# Recognition of a helical surface on SepF

The binder covers a mostly helical surface of the cell division protein SepF from Cyanobium, where nonpolar side chains and exposed glycines lie between charged residues. All structures and outcomes here are computed, with no binding measured.

Target sequence: MQSPFGDWLPEVVVFHPIGFEDAQAIVEAVRELKTAVVHAGAMDRAEAQRLIDFVAGGVCAIDGQAECLDPLTFVFAPEVIALQRDRPAES

Starting minibinder, 67 residues: PWSELSEADRKRILDVVRGFVDRLGPEDEETAERRARLLERGLVKMLKNSDYTDDELYLFAELITRR

A model of the two together, with the target as the first chain:
Amino acid sequence: MQSPFGDWLPEVVVFHPIGFEDAQAIVEAVRELKTAVVHAGAMDRAEAQRLIDFVAGGVCAIDGQAECLDPLTFVFAPEVIALQRDRPAES
Amino acid sequence: PWSELSEADRKRILDVVRGFVDRLGPEDEETAERRARLLERGLVKMLKNSDYTDDELYLFAELITRR
């Protein structure tokens, strides 16, 4: 009750999707101002690419942020969360 | 980028963006234009390396415009 942020608490949700249908829940989490860490390593590679592209597009469309850690591992955050890289992207 | 997409995919993107703008009420025009631009960029990103059914694109648009 006495939090300076009211009842809202920042959340980070870790997703290990198993199918493309999981993409919607990831975008919804970011719409709800949660940060999503996504590891799609259990999916068929072509389907993982489709899921990642869907989520990245959706997060972009809601003014969110994405960082690629490797081809199957991403962090998606809402605009209000400071998402920072400890080093510049490889040049 | 936009220029790397097929003409068919560019048309699909424009149709989705038009439907999004039509759902916006008489709101701040600057805000609506910014959101439409972000939706367009999101769709371009979506379609650059992957393909989707029309149903999946409509699900995407519904998910983004739900408020």
């Amino acid at each position: 009750m006495q939090s300076p942020f009211g009842d809202w608490l920042p959340e980070v949700v870790v997703f290990h999707p198993i199918g493309f249908e999981d993409a919607q829940a990831i975008v919804e989490a970011v719409r709800e101002l949660k940060t999503a860490v996504v590891h799609a390593g259990a999916m068929d590679r072509a389907e993982a690419q489709r899921l990642i592209d869907f989520v990245a597009g959706g997060v972009c469309a809601i003014d969110g942020q994405a960082e690629c850690l490797d081809p199957l591992t991403f962090v998606f955050a809402p605009e209000v969360i400071a998402l920072q890289r400890d080093r510049p992207a490889e040049s | 980028p936009w220029s790397e997409l097929s003409e068919a995919d560019r048309k699909r993107i424009l149709d989705v963006v038009r439907g999004f703008v039509d759902r916006l009420g008489p709101e701040d025009e600057e805000t609506a234009e910014r959101r439409a631009r972000l939706l367009e960029r999101g769709l371009v990103k979506m379609l650059k390396n992957s393909d989707y059914t029309d149903d999946e694109l409509y699900l995407f648009a519904e998910l983004i415009t739900r408020r």

The binder's helix 2 runs past target Ala56, Gly57 and Ala61, the following loop meets target Arg50 and Asp53, and helix 3 covers target Phe54 and Val27. Each variant is made from, and compared with, the best design so far, called the template. Mutations always refer to the binder.

## Variant 1

With p.Leu39Tyr, p.Tyr52Glu and p.Arg67Asp, the design ranks far worse. No reliable pose emerges. Loop residue Tyr52 originally lies against target Phe20, Arg50 and Phe54, and a charged glutamate probably replaces that ring poorly.

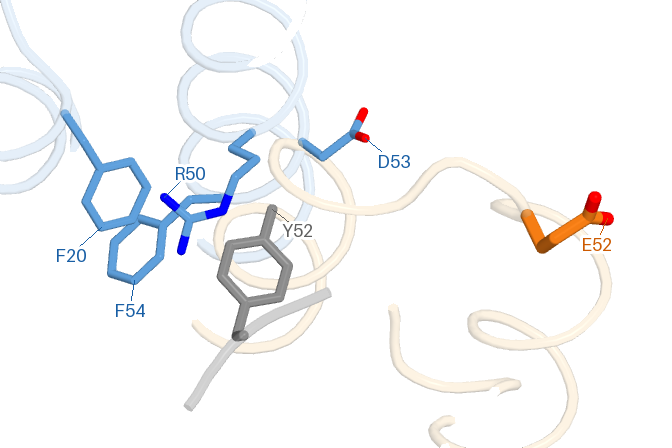
Mutation p.Tyr52Glu, overlaid on the earlier pose near Phe20, Arg50 and Phe54, with the old side chain gray, the new orange and target residues blue. In every panel, a dashed line is a polar contact in that particular model; some don't hold up in repeat predictions, and the text doesn't count them.

## Variant 2

The mutations p.Leu38Ile, p.Asn49Met and p.Ser50Gly are predicted to bind far worse. Glycine lacks the hydroxyl with which binder Ser50 hydrogen-bonds to target Asp53. Helix 2 also loosens: Ile38 keeps target Ala61, but both it and binder Arg34 lose target Asp63.

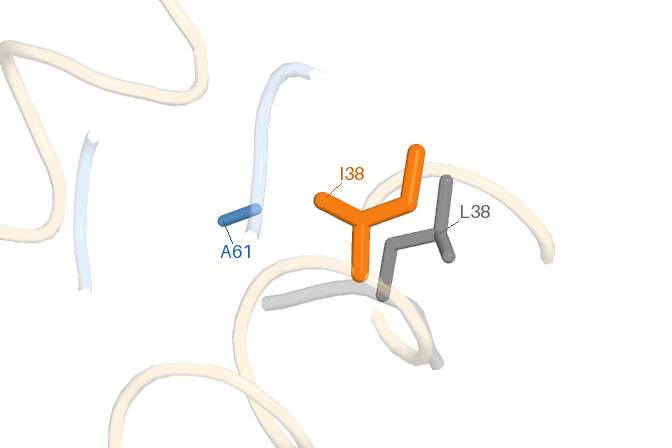
Mutation p.Leu38Ile beside target Ala61, with the old binder overlaid on the new pose.

## Variant 3

Combining p.Gly42Thr, p.Tyr52Trp, p.Phe60Thr and p.Arg66Gln ranks far worse. The complex cannot be modelled confidently. Threonine may be too small to replace binder Phe60 over target Phe54, Gly57 and Gly58, and glutamine cannot reproduce Arg66's salt bridge to target Glu28.

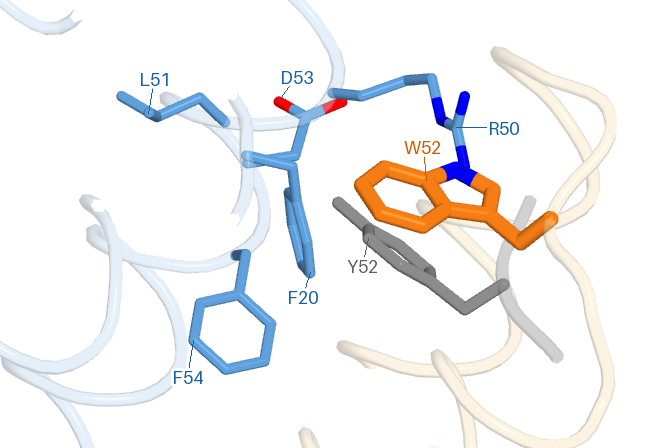
Mutation p.Tyr52Trp near target Phe20, Arg50 and Phe54.

## Variant 4

The design with p.Ser3Glu, p.Arg23Glu and p.Leu63Ile ranks better and becomes the template. In helix 3, Ile63 retains target Gln24, Val27 and Phe54, gives up Glu28 and gains a backbone hydrogen bond to target Arg31. Its branched shape may seat the helix better, although the glutamates, both outside the interface, could contribute.

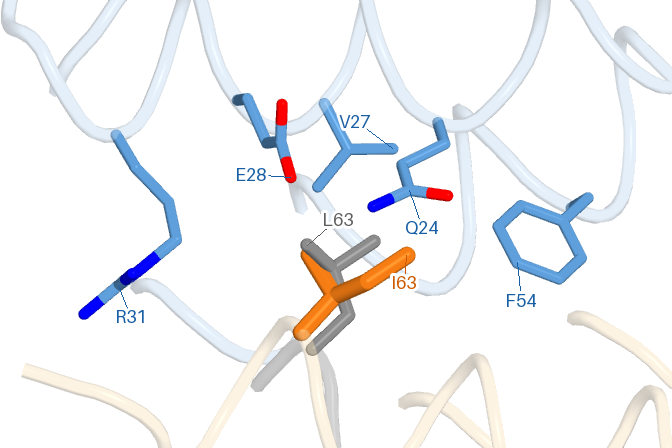
Mutation p.Leu63Ile among target Gln24, Val27, Arg31 and Phe54.

## Variant 5

Together, p.Ala8Glu, p.Arg41Lys and p.Thr65Val rank worse. Lys41 touches target Cys60 as arginine did, Val65 grazes target Arg31, and Glu8 is off the interface. These contacts do not explain the decline.

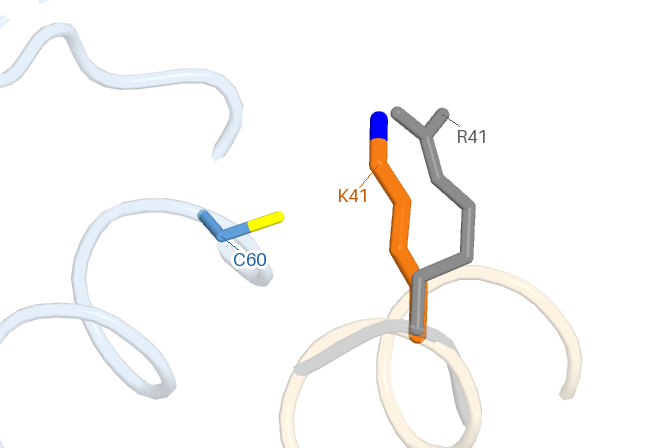
Mutation p.Arg41Lys beside target Cys60.

## Variant 6

A design carrying p.Arg41Glu, p.Asn49Ser, p.Glu56Asp and p.Leu59Glu is predicted to bind far worse. In helix 3, the shorter Asp56 loses target Phe20 and the salt bridge to target Arg50, while charged Glu59 abandons target Phe54. Glu41 nearly leaves target Cys60. Ser49's new hydrogen bond to target Asp53 apparently cannot compensate.

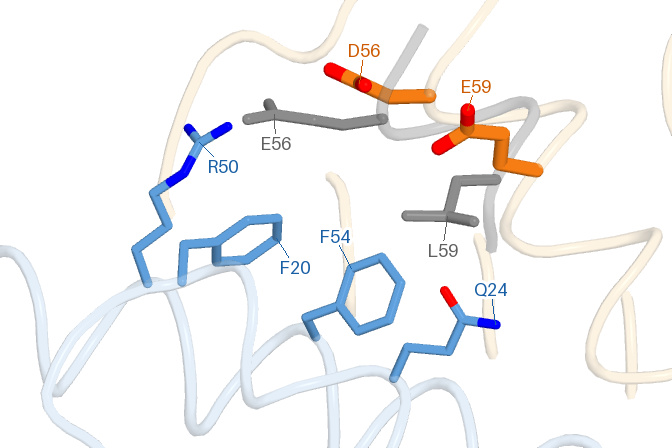
Mutations p.Glu56Asp and p.Leu59Glu near target Phe20, Arg50 and Phe54.

## Variant 7

With p.Ala32Arg, p.Leu38Met and p.Arg41Lys, the design is predicted to bind better, and all three carry forward. Lys41 now hydrogen-bonds to the backbone of target Cys60, touches Ala61 and takes over the Asp63 salt bridge from binder Arg34. Met38 keeps target Ala61, and Arg32 makes no contact. The same lysine reached only Cys60 in variant 5, so its value seems to depend on its neighbours.

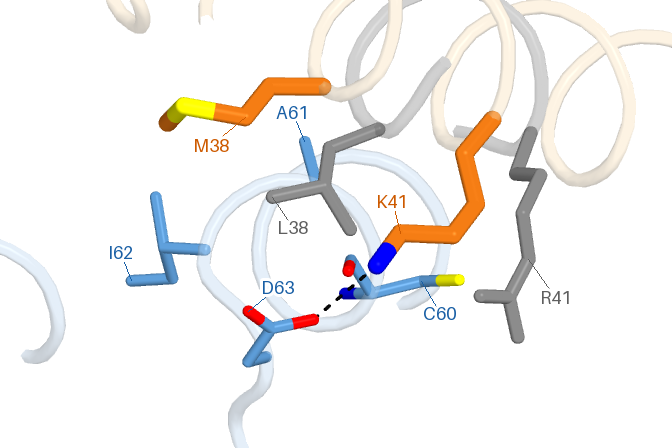
Mutations p.Arg41Lys and p.Leu38Met near target Cys60, Ala61 and Asp63.

## Variant 8

The set p.Met38Leu, p.Asp51Tyr, p.Phe60Arg and p.Ile63Val ranks far worse. Its placement is uncertain. Arg60 would put a charge on the nonpolar patch around target Phe54, and Val63 would offer that patch less bulk.

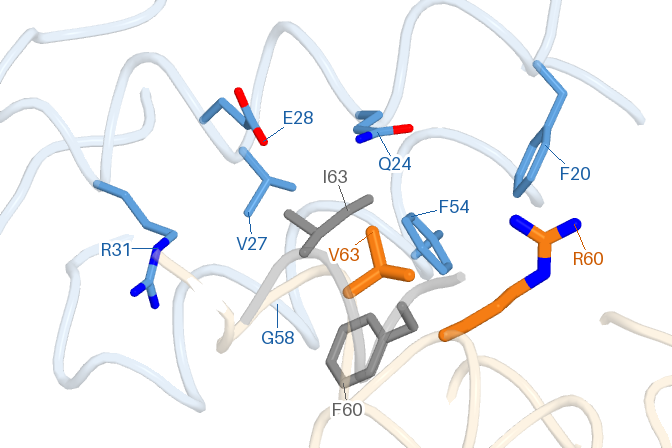
Mutations p.Ile63Val and p.Phe60Arg near target Val27, Phe54 and Gly58.

## Variant 9

Introducing p.Asp51Pro, p.Ile64Thr and p.Arg66Pro makes the design rank worse. Pro51 preserves the backbone bond to target Arg50, and Thr64 still covers target Gly58 and Ala61. Pro66 forfeits the salt bridge to target Glu28, a plausible cost, while binder Thr65 takes over its bond to target Arg31.

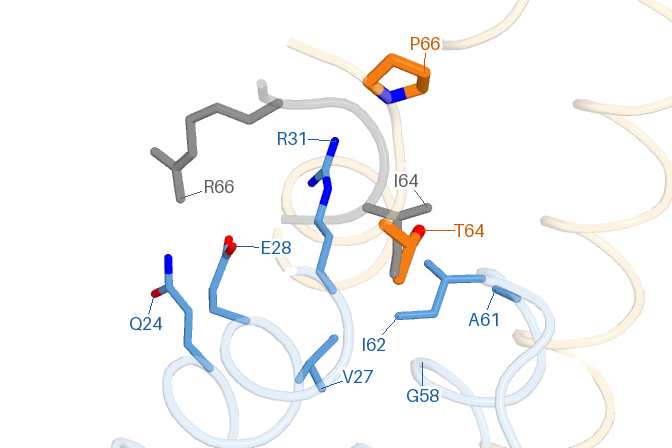
Mutations p.Ile64Thr and p.Arg66Pro near target Glu28, Arg31, Gly58 and Ala61.

## Variant 10

The combination p.Lys45Glu, p.Tyr52Ile and p.Arg66Gln is predicted to bind far worse. Glu45 keeps lysine's contacts with target Ala56, Gly57 and Cys60. Ile52, lacking a ring, loses target Phe20 and Phe54, and neutral Gln66 loses the Glu28 salt bridge. Either loss could matter.

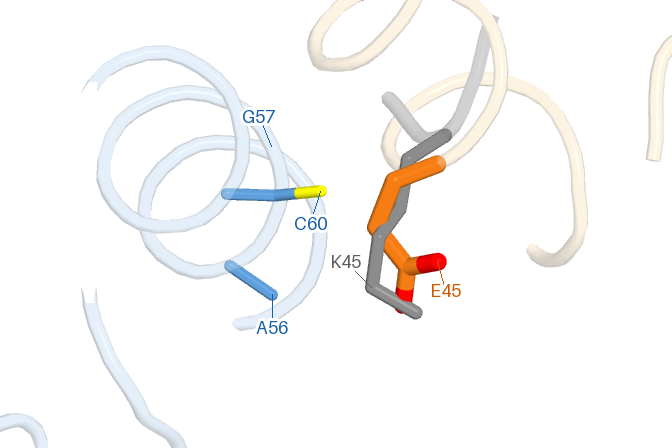
Mutation p.Lys45Glu beside target Ala56, Gly57 and Cys60.

## Variant 11

Bearing p.Glu4Gln, p.Lys45Val, p.Asp51Ser and p.Tyr52Phe, this variant ranks better and becomes the template. Phe52 sheds tyrosine's hydrogen bonds to the target backbone but keeps Phe20, Arg50 and Phe54 and adds Asp53, suggesting that the hydroxyl is dispensable. Val45 covers target Ala56, Gly57 and Cys60 without a charge. Ser51 retains the backbone bond to target Arg50, and Gln4 makes no contact. Individual contributions remain unresolved.

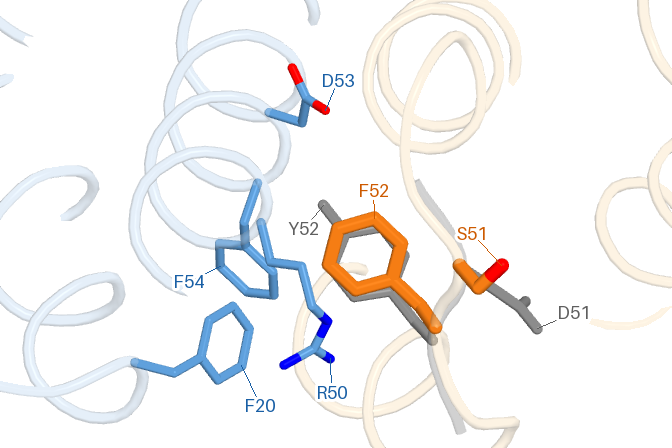
Mutations p.Tyr52Phe and p.Asp51Ser near target Phe20, Arg50, Asp53 and Phe54.

## Variant 12

With p.Phe52His, p.Glu56Asp and p.Ile64Gly, the design is predicted to bind far worse. The smaller, polar His52 loses target Asp53 and Phe54, and Gly64 uncovers target Gly58 and Ala61. Asp56 keeps glutamate's contacts this time, so lost nonpolar coverage is the likelier cause.

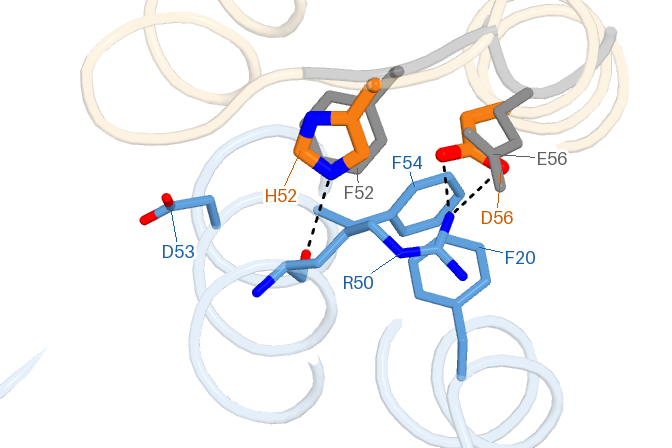
Mutations p.Phe52His and p.Glu56Asp near target Phe20, Arg50 and Phe54.

## Variant 13

Next, p.Lys41Arg, p.Phe52Trp, p.Glu56Lys and p.Arg66His together rank far worse. Arg41 still pairs with target Asp63, and Trp52 keeps most of phenylalanine's partners. However, Lys56 and His66 lose the salt bridges to target Arg50 and Glu28, respectively, which suggests that matching charges matter.

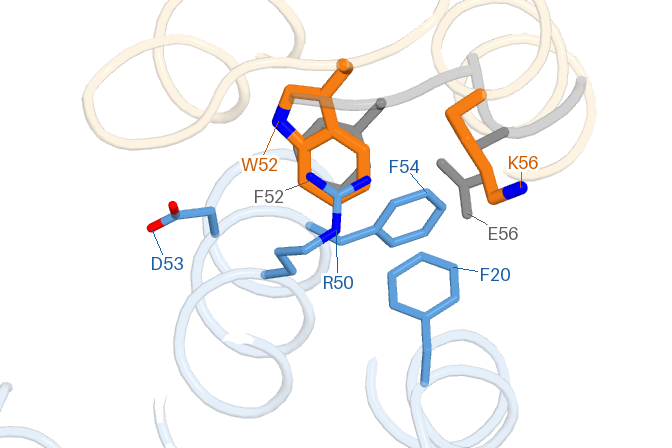
Mutations p.Phe52Trp and p.Glu56Lys near target Phe20, Arg50 and Phe54.

## Variant 14

The variant with p.Ser50Thr, p.Ser51Asp and p.Ile63Tyr ranks far worse. Thr50 preserves serine's contacts, but Asp51 loses the backbone bond to target Arg50. Tyr63 hydrogen-bonds to target Glu28 yet leaves Phe54, as does binder Leu59. The large ring may displace helix 3.

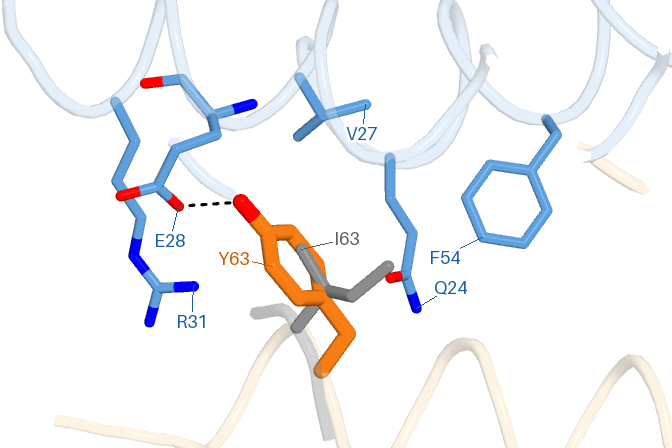
Mutation p.Ile63Tyr among target Gln24, Val27, Glu28 and Phe54.

## Variant 15

Mutations p.Glu56Asp, p.Phe60Gly and p.Ile64Tyr are predicted to bind worse. Gly60 vacates the surface over target Phe54, Gly57 and Gly58, but Tyr64, one helical turn along, reaches all of them, perhaps cushioning the loss. Asp56 retains its salt bridge but loses target Phe20.

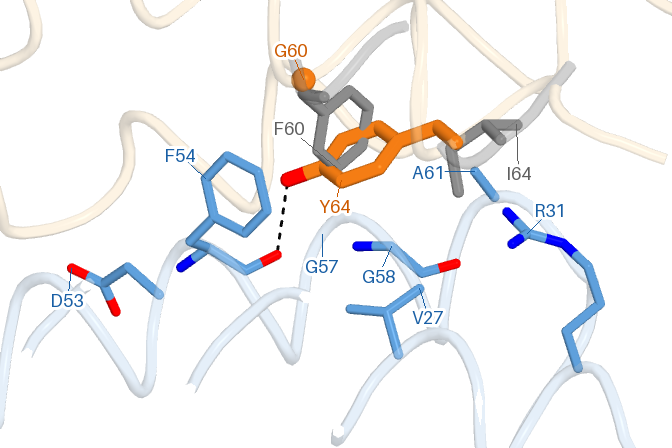
Mutations p.Ile64Tyr and p.Phe60Gly near target Phe54, Gly57, Gly58 and Ala61.

## Variant 16

Changing p.Gly42Thr, p.Val45Ser and p.Asn49Thr yields a design that ranks far worse. Thr42 meets target Gly57 and Thr49 bonds to target Asp53, but small, polar Ser45 detaches, and binder Lys41 loses target Cys60, Ala61 and Asp63. Added bulk at position 42 may push helix 2 away.

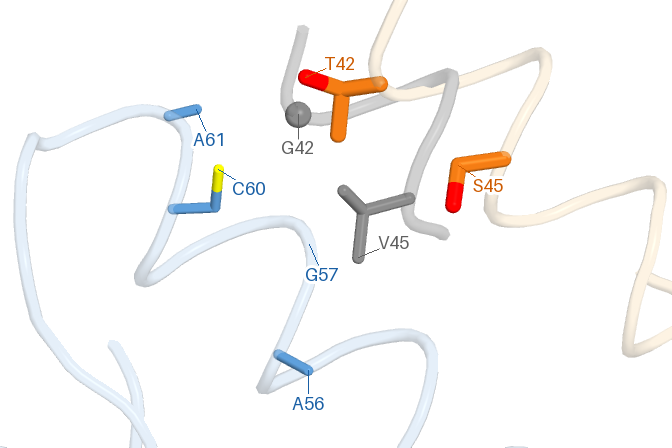
Mutations p.Val45Ser and p.Gly42Thr near target Ala56, Gly57 and Cys60.

## Variant 17

The design with p.Ser50Ala, p.Ser51Asp and p.Glu56Met is predicted to bind far worse. Ala50 cannot hydrogen-bond through its side chain to target Asp53, Asp51 slips from target Arg50, and neutral Met56 touches that arginine without a salt bridge. These polar links probably anchor the loop.

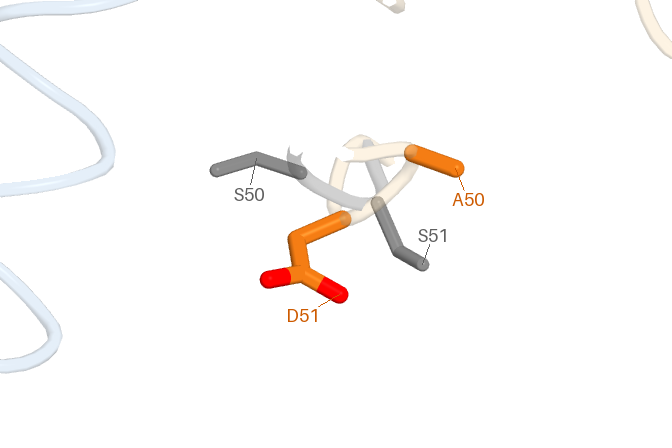
Mutations p.Ser50Ala and p.Ser51Asp, with the old binder overlaid on the new pose and no target residue close enough to draw.

## Variant 18

Together, p.Phe52Leu, p.Glu56Gly and p.Ile63Ala rank far worse. No dependable complex is predicted. The mutations strip side-chain bulk facing target Phe20, Val27 and Phe54 and remove the charge opposite target Arg50, likely weakening several anchors at once.

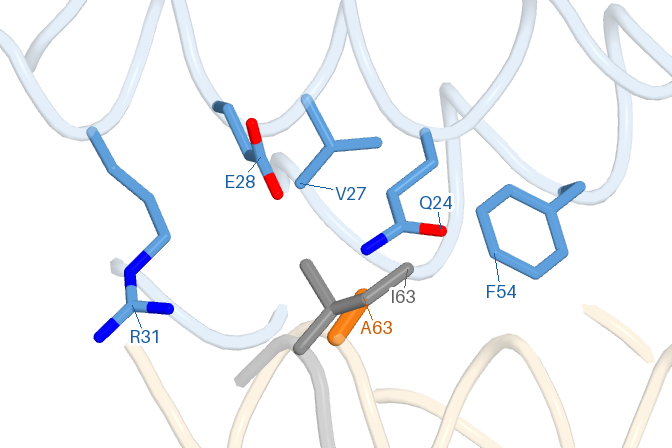
Mutation p.Ile63Ala near target Gln24, Val27 and Phe54.

## What SepF wants from a binder

Variant 11, which retains the mutations of variants 4 and 7, is the best design. It ranks far better than the start, with a confidently predicted interface.

Final sequence: PWEQLSEADRKRILDVVRGFVDELGPEDEETRERRARMLEKGLVVMLKNSSFTDDELYLFAEIITRR

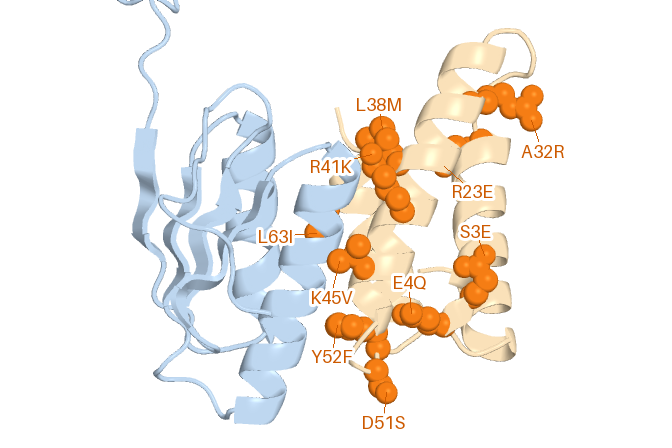
The final complex, with the target pale blue, the binder pale orange and side chains that differ from the start as orange spheres.

Because mutations come in groups, individual preferences are inferences. The predictions favor nonpolar coverage of target Phe54 by binder Met46, Phe52, Leu59, Phe60 and Ile63, with phenyl rings at 52 and 60 and a medium-sized aliphatic side chain at 63. Binder Val45 and Ile64 extend this coverage over the target's alanines and glycines.

Around the rim, they favor binder Lys41 opposite target Asp63, Glu56 opposite target Arg50, Arg66 opposite target Glu28, and a hydroxyl at binder position 50 for target Asp53. They disfavor charging or shrinking the central side chains, enlarging binder Gly42, and gaining peripheral hydrogen bonds at the expense of nonpolar contact.